The target is an HTH arsR-type domain-containing protein.

Target sequence: MNEILEQTLAALADPNRRRVIELLCDQPYTAGELAREIGLSPAALSRHLRVLKSIGMIAEVPLYSDARLRAYALRPQPMADLKTWVTNNEERWTRQMETLARRATSGS

Starting nanobody, numbered sequentially along its chain: QVQLVEYGGGSVQAGGYLRLSCVASGSTYSIIEVGWYRQAPGKERELVASIVSPRRIYYADSVKGRFTISRDNAKNTVYLQMNSLKPEDTAVYYCAALVLIPEPVDYWGQGTQVTVSS

A model of the two together, with the target as the first chain:
């Protein structure tokens, strides 16, 4: 398990951070918008955003319309790594079930 | 990574209308904001309109009520509908995109000329 994957799984264990990710799947948001959508205080949200940013799941970018506003957006790589891990383990489990099925029929 | 191409420029009389298109190709999933800028001869480039999402749209005061920006994600295209055009809208219009790869980077189209005659 690589370090990025481990950090991604740890971050996603928190329901508030999962909700942040789900919202950012639809569009970029400012911190204020995220706090309102999730129902967190600005301080509580800031801690979650710091975690997600530090592990590279999100980025903070200035907007054209107002450079003082910062939007958060998803970075694609940690989600791609998570998808690969899930897919690989699902395939291994499927192969294991096929092996057990063959042993059951040959041991009859 | 991203290429932007503007379409729909041309010449119209005052009071007319045009629709500009900005077609994005390449790594378009990472586009954060798309903006339309314009630059008239001898003037500085100015932001005319921008879109982050349907709920976050900006218009310059000079175009509010006349211009409408919209986005079609299925076509990777951003539109600028320009109504009630005035001679002062004459400029080269540029599409710009703020893209996350993995650092924030600006991409610019080559521009399309809009000319509004009296």
């Amino acid at each position: 398990m690589n370090e990025i994957l481990e950090q991604t799984l740890a971050a996603l264990a928190d329901p508030n951070r999962r909700r942040v990710i789900e919202l950012l799947c639809d569009q970029p948001y400012t911190a204020g918008e995220l706090a309102r959508e999730i129902g967190l205080s600005p301080a509580a949200l800031s801690r979650h955003l710091r975690v997600l940013k530090s592990i590279g799941m999100i980025a903070e970018v200035p907007l054209y319309s107002d450079a003082r506003l910062r939007a958060y957006a998803l970075r694609p790589q940690p989600m791609a790594d998570l998808k690969t891990w899930v897919t690989n383990n699902e395939e291994r489990w499927t192969r294991q079930m096929e092996t057990l099925a063959r042993r059951a029929t040959s041991g009859s | 990574q991203v290429q932007l191409v503007e379409y729909g420029g041309g010449s119209v009389q005052a009071g007319g209308y045009l629709r500009l298109s900005c077609v994005a190709s390449g790594s378009t999933y990472s586009i954060i904001e798309v903006g339309w800028y314009r630059q008239a001869p001898g003037k500085e480039r100015e932001l005319v309109a921008s879109i982050v999402s349907p709920r976050r749209i900006y218009y310059a005061d000079s175009v509010k009520g006349r211009f409408t920006i919209s986005r079609d994600n299925a076509k990777n295209t951003v539109y600028l509908q320009m109504n009630s055009l005035k001679p002062e809208d004459t400029a080269v219009y540029y599409c710009a995109a703020l893209v996350l790869i993995p650092e924030p980077v600006d991409y610019w189209g080559q521009g399309t000329q809009v000319t509004v005659s009296s």

All structures and binding changes here come from a model's assessment of each variant's interface, not from measurement.

Trial 1 makes I101R in the binder's CDR3, where Ile101 has no stable target contact. Predicted affinity is essentially unchanged, and the starting design remains the running best. Arginine finds no partner either, which probably explains the tolerance.

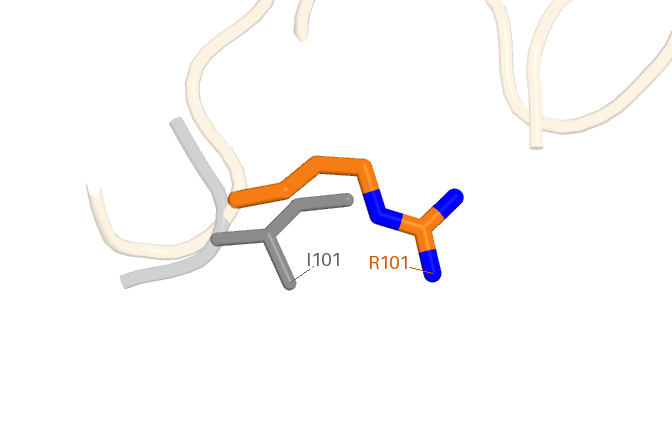
I101R, with no target residue near enough to draw; close-ups show old side chains gray, new ones orange and target residues blue. Throughout, dashed lines are the polar contacts of just the one model drawn; some don't hold up in repeat predictions, and the text doesn't count them.

Trial 2 makes A97Y in CDR3, where the Ala97 backbone hydrogen-bonds to target Tyr64. Computed binding goes up, and the mutation is carried forward. Tyr97 only grazes that tyrosine, but binder Glu33 gains a hydrogen bond to target Ser65, while packing on target Gln27 and Pro28 loosens. The benefit may therefore be indirect.

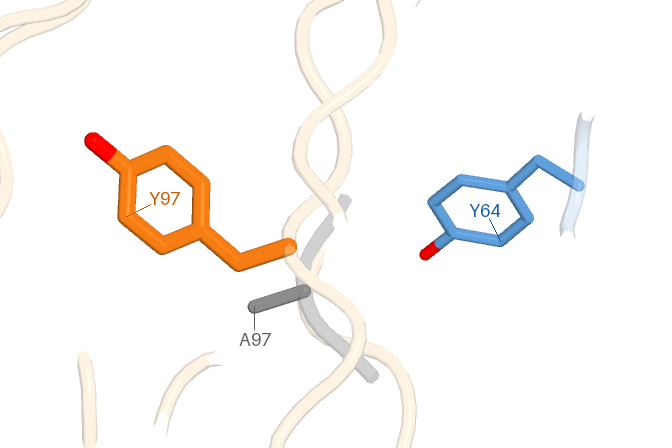
A97Y beside target Tyr64.

Trial 3 combines S30I, E33D, R56A and Y97H. Binder Glu33 grips target Leu63, Tyr64 and Ser65, and Arg56 forms a salt bridge with target Glu33; the other two positions touch lightly. Predicted affinity falls sharply, leaving no reliable binding mode. A shorter acid and a lost salt bridge are both plausible causes.

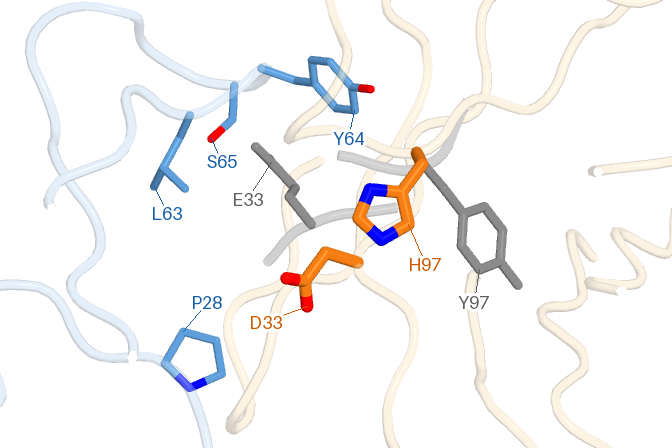
E33D and Y97H, overlaid on the earlier pose, with target Pro28, Leu63, Tyr64 and Ser65.

Trial 4 makes I31T, R56Y, Y97F and L100G. Besides two light contacts and the Arg56 salt bridge, this affects binder Leu100, which lies against target Ala59, Ala73 and Arg75. The variant is far less likely to bind, by the model, and cannot be placed confidently. Glycine cannot replace leucine's packing, although no mutation is isolated.

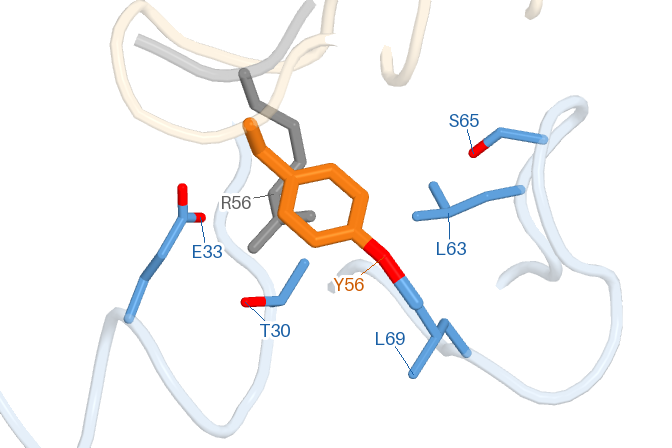
R56Y with target Thr30, Glu33 and Leu69.

Trial 5 introduces E33V, S50H, A96M and E103Y. Binder Glu33 and Ala96 contact target Tyr64, Ser50 brushes target Ser65, and Glu103 pairs with target Arg75. Computed binding drops steeply, and the pose is uncertain. Removing both acids while enlarging two small residues may cost polar bonds and crowd the site.

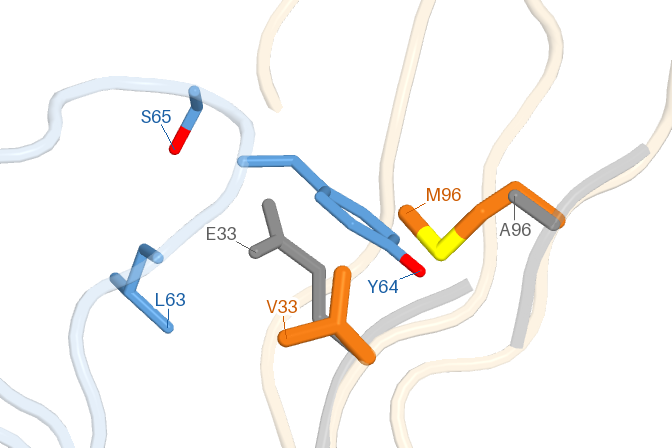
E33V and A96M, overlaid on the earlier pose, with target Leu63, Tyr64 and Ser65.

Trial 6 pairs R55G, at a CDR2 position now without stable contacts, with Y97A, at the residue skimming target Tyr64. It comes out behind in the prediction. Ala97 recovers its backbone bond, but binder Glu33 loses its bonds to target Ser65. This mirrors trial 2 and suggests the reversion is responsible.

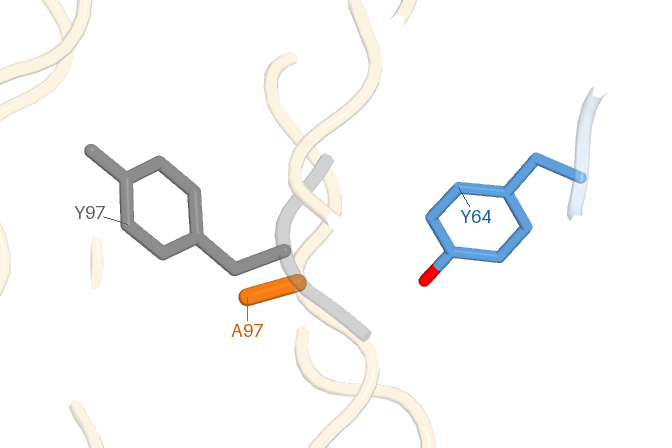
Y97A beside target Tyr64.

Trial 7 combines I32P, G35V, A96H and P104K. Binder Ile32 and Pro104 rest on target Val61, while Gly35 and Ala96 adjoin target Tyr64. The set is expected to hurt badly, and no dependable pose emerges. Proline could distort CDR1, and the larger side chains could obstruct the target tyrosine.

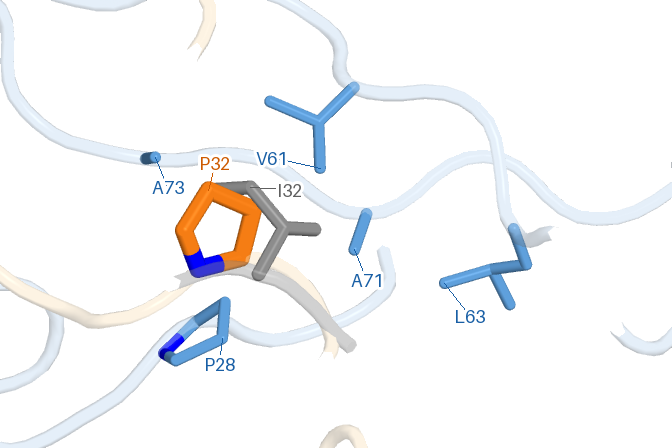
I32P with target Pro28, Val61 and Leu63.

Trial 8 makes R56K, Y58D, Y97F and L100T. The original residues respectively pair with target Glu33, lean on its Ser65, graze its Tyr64 and cover its Ala59, Ala73 and Arg75. Predicted affinity falls heavily, with no trustworthy placement. Lysine preserves the charge, but polar replacements at binder positions 58 and 100 may sacrifice packing.

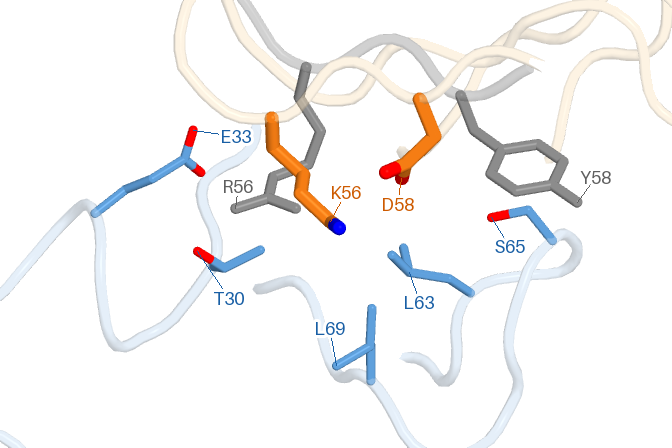
R56K and Y58D with target Thr30, Glu33 and Ser65.

Trial 9 makes I32V in CDR1 and P102R in CDR3. Ile32 touches target Val61, and the Pro102 backbone bonds to target Arg75. The pair comes out ahead in the prediction and joins the running best. Both contacts persist, while binder Glu103 loses its salt bridge to that arginine. The contacts do not explain the gain, and neither mutation can be credited alone.

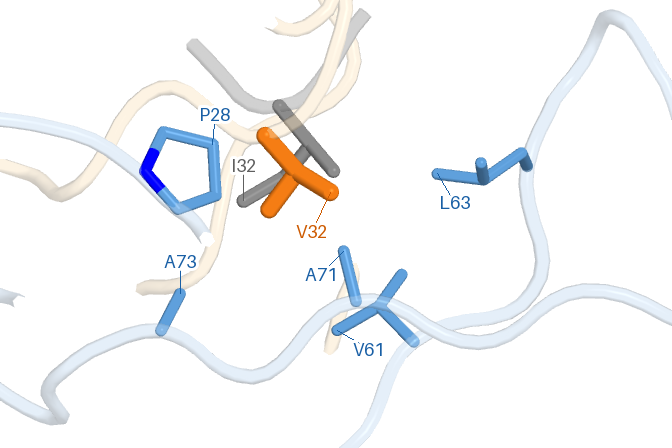
I32V with target Pro28, Val61 and Leu63.

Trial 10 makes S53Q and Y58T in CDR2, where Ser53 skims target Gln27 and Pro28 and Tyr58 meets target Ser65. Computed binding goes down sharply. Both replacements keep similar contacts, but binder Leu47 leaves target Ser65 and binder Val52 leaves target Leu63, suggesting that this flank sits less snugly.

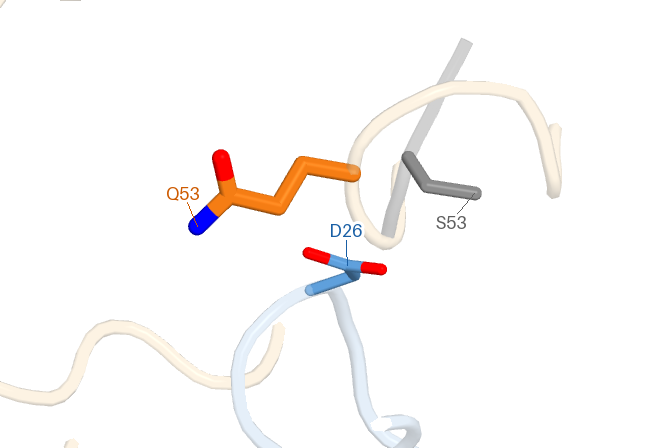
S53Q near target Asp26, with the old binder overlaid on the new pose.

Trial 11 pairs E33M with Y58H. Binder Glu33 hydrogen-bonds to target Tyr64 and Ser65, and Tyr58 rests on that serine. The variant is less likely to bind, by the model. Both new residues still pack, but methionine cannot make glutamate's hydrogen bonds, a likely cost. Binder Arg102 also approaches the like-charged target Arg75.

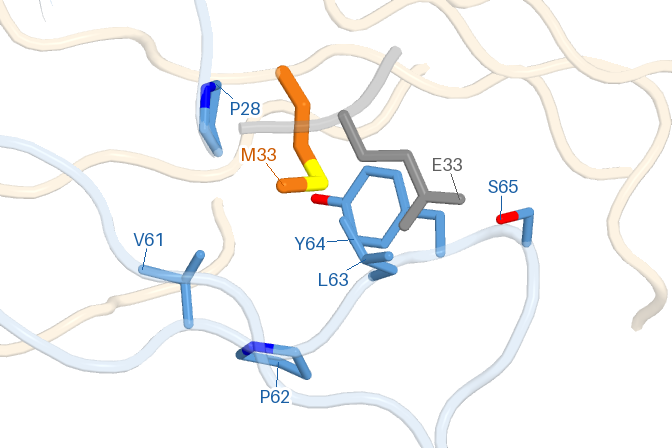
E33M with target Leu63, Tyr64 and Ser65.

Trial 12 makes L98F in CDR3. Leu98 contacts target Val61 and Tyr64, bonding to the latter through its backbone. Predicted affinity holds about level, and the mutation is not retained. Phe98 keeps only the tyrosine packing, which binder Tyr37, Leu47 and Ala96 lose. The larger ring may compensate for those losses.

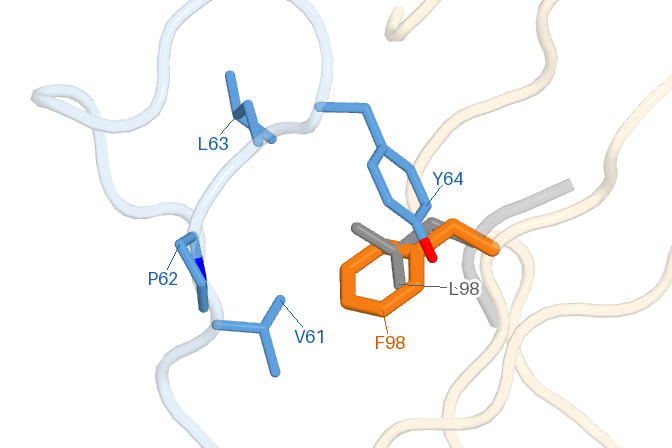
L98F with target Val61, Pro62 and Tyr64.

Trial 13 makes V52I in CDR2, where Val52 sits against target Pro28 and Leu63. Computed binding goes down. Isoleucine keeps both partners, and although binder Leu47 leaves target Ser65, contacts form elsewhere, so the reason for the decline is unclear.

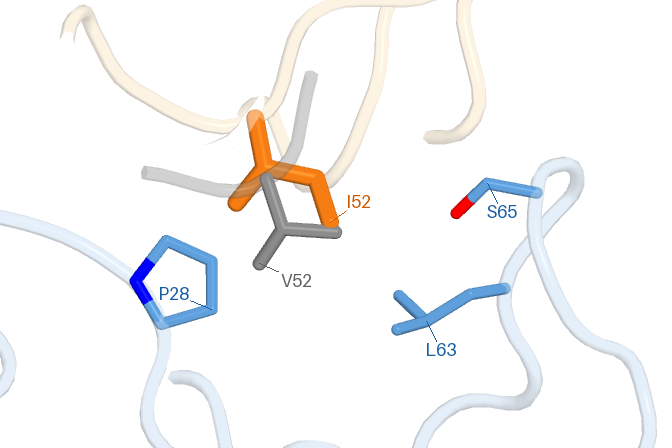
V52I with target Pro28, Leu63 and Ser65.

Trial 14 combines T28V, V52I, S53T and V105T. Binder Thr28 brushes target Pro76, Val52 and Ser53 adjoin target Pro28, and Val105 has no stable partner. Predicted affinity rises, and all four enter the running best. Ile52 keeps valine's contacts, while Thr53 lightly touches target Asp26 and Gln27. Binder Arg56 now bonds to the target Pro28 backbone, Tyr97 regains its backbone bond to target Tyr64, and Leu98 shifts from target Val61 to Pro62. Since V52I alone was predicted to hurt, the gain probably depends on its companions.

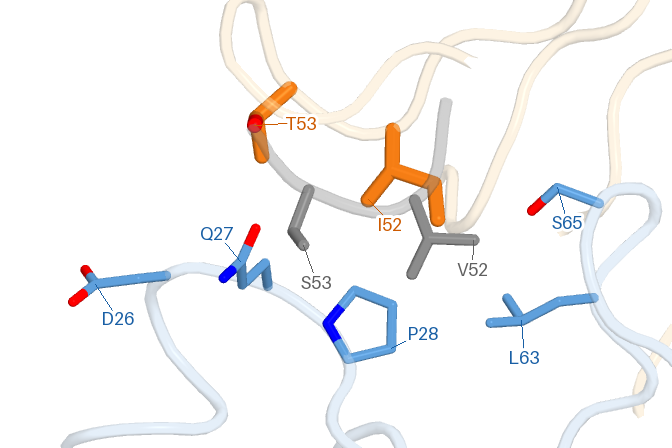
V52I and S53T with target Asp26, Gln27, Pro28 and Leu63.

Trial 15 makes R56L, replacing the CDR2 residue bonded to the target Pro28 backbone. The variant is much less likely to bind, by the model, and has no convincing pose. Leucine's side chain cannot donate a hydrogen bond and lacks arginine's reach and charge, any of which may matter.

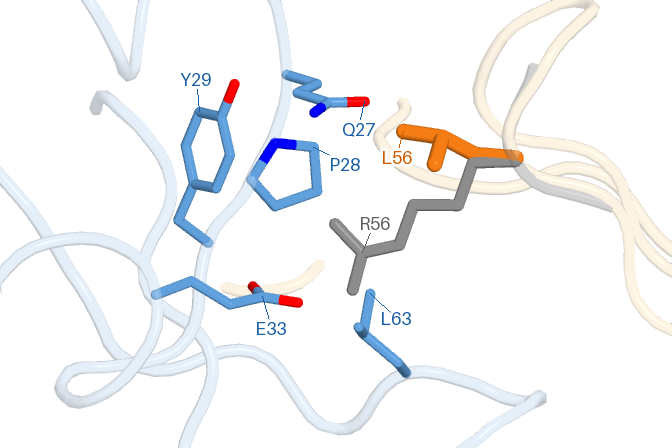
R56L, overlaid on the earlier pose, with target Gln27, Pro28 and Glu33.

Trial 16 makes Y58K, A96M, Y97G and L98I. Binder Tyr58 contacts target Ser65, and the three CDR3 residues engage target Tyr64. It finishes far behind in the prediction. Lys58, Met96 and Ile98 still pack, but the backbone bonds from positions 97 and 98 disappear, as does the bond from binder Arg56. Packing alone appears insufficient here.

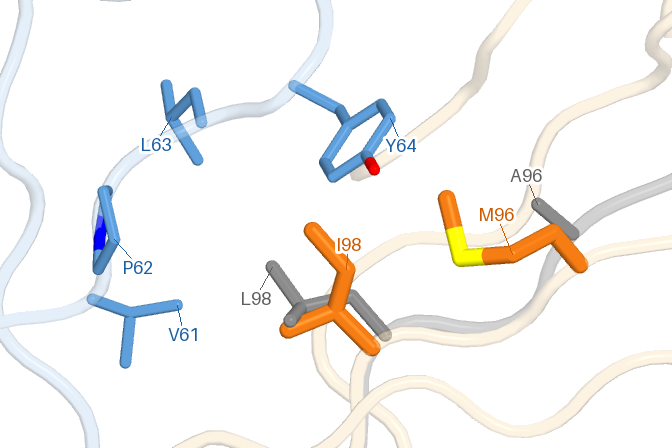
L98I and A96M with target Val61, Pro62 and Tyr64.

Trial 17 makes R56H, again at the residue bonded to the target Pro28 backbone. Predicted affinity falls steeply. Histidine instead bonds to target Glu33 and touches target Leu69. Together with R56L, this suggests that arginine's length or charge matters beyond simply offering a hydrogen bond.

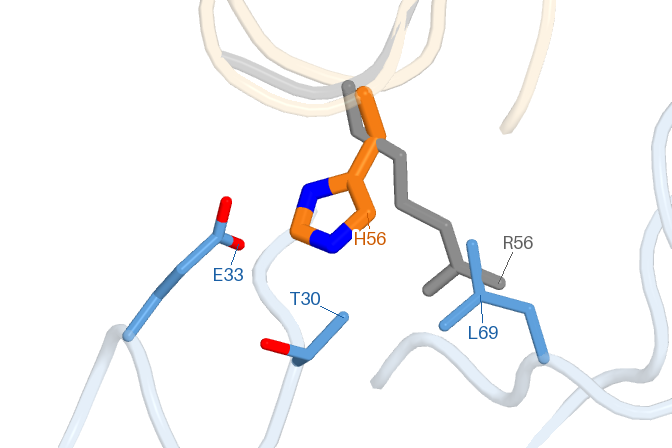
R56H with target Thr30, Glu33 and Leu69, the old binder overlaid on the new pose.

Trial 18 makes V32T in CDR1, where Val32 lies against target Pro28 and Val61. The mutation is expected to hurt greatly. Threonine keeps both contacts, but hydrogen bonds from binder Glu33 to target Ser65 and from Tyr97 to target Tyr64 are lost. With shape nearly unchanged, a hydroxyl on this nonpolar patch is the likely problem.

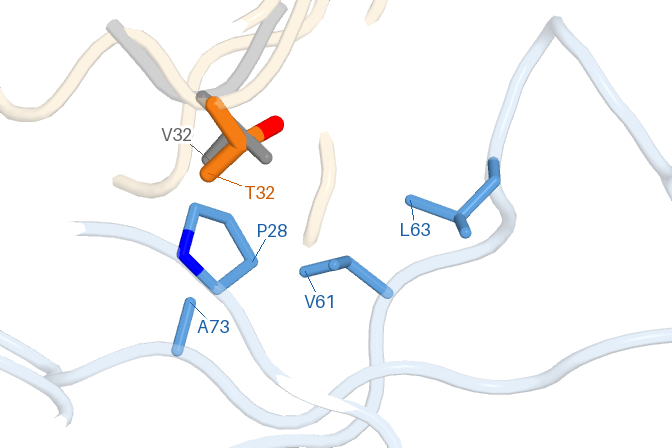
V32T with target Pro28, Val61, Leu63 and Ala73.

The best design overall comes from trial 14 and carries T28V, I32V, V52I, S53T, A97Y, P102R and V105T. Its predicted affinity is far above that of the starting nanobody, and its modelled interface is confident.

Final sequence: QVQLVEYGGGSVQAGGYLRLSCVASGSVYSIVEVGWYRQAPGKERELVASIITPRRIYYADSVKGRFTISRDNAKNTVYLQMNSLKPEDTAVYYCAYLVLIREPTDYWGQGTQVTVSS

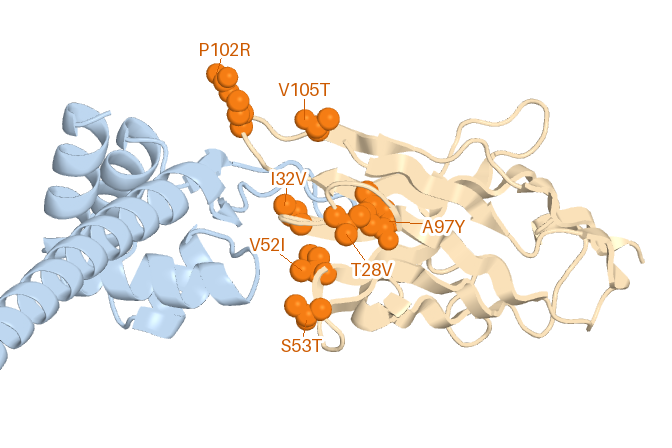
The final complex, with the target pale blue, the binder pale orange and side chains that differ from the start as orange spheres.

The predictions favor a binder that surrounds the target loop from Val61 to Ser65. Target Tyr64 is central, receiving packing from binder Tyr37, Leu47, Ala96 and Leu98 and hydrogen bonds from Asp106 and the backbone at 97 and 98. Binder Glu33 supplies further bonds along this loop. Target Pro28, Val61 and Leu63 suit aliphatic side chains at binder positions 32 and 52, although the better size at 52 depends on context. Arginine is preferred at binder position 56, and tyrosine over alanine at 97. On evidence from combined mutations only, the predictions also favor keeping binder Glu33, Tyr58, a small residue at 96, and Leu100 against target Ala59, Ala73 and Arg75. Binder position 101 tolerates arginine, and 98 tolerates phenylalanine. The changes to avoid are a polar residue at binder position 32, replacement of Arg56, and simultaneous changes to several residues that carry the interface.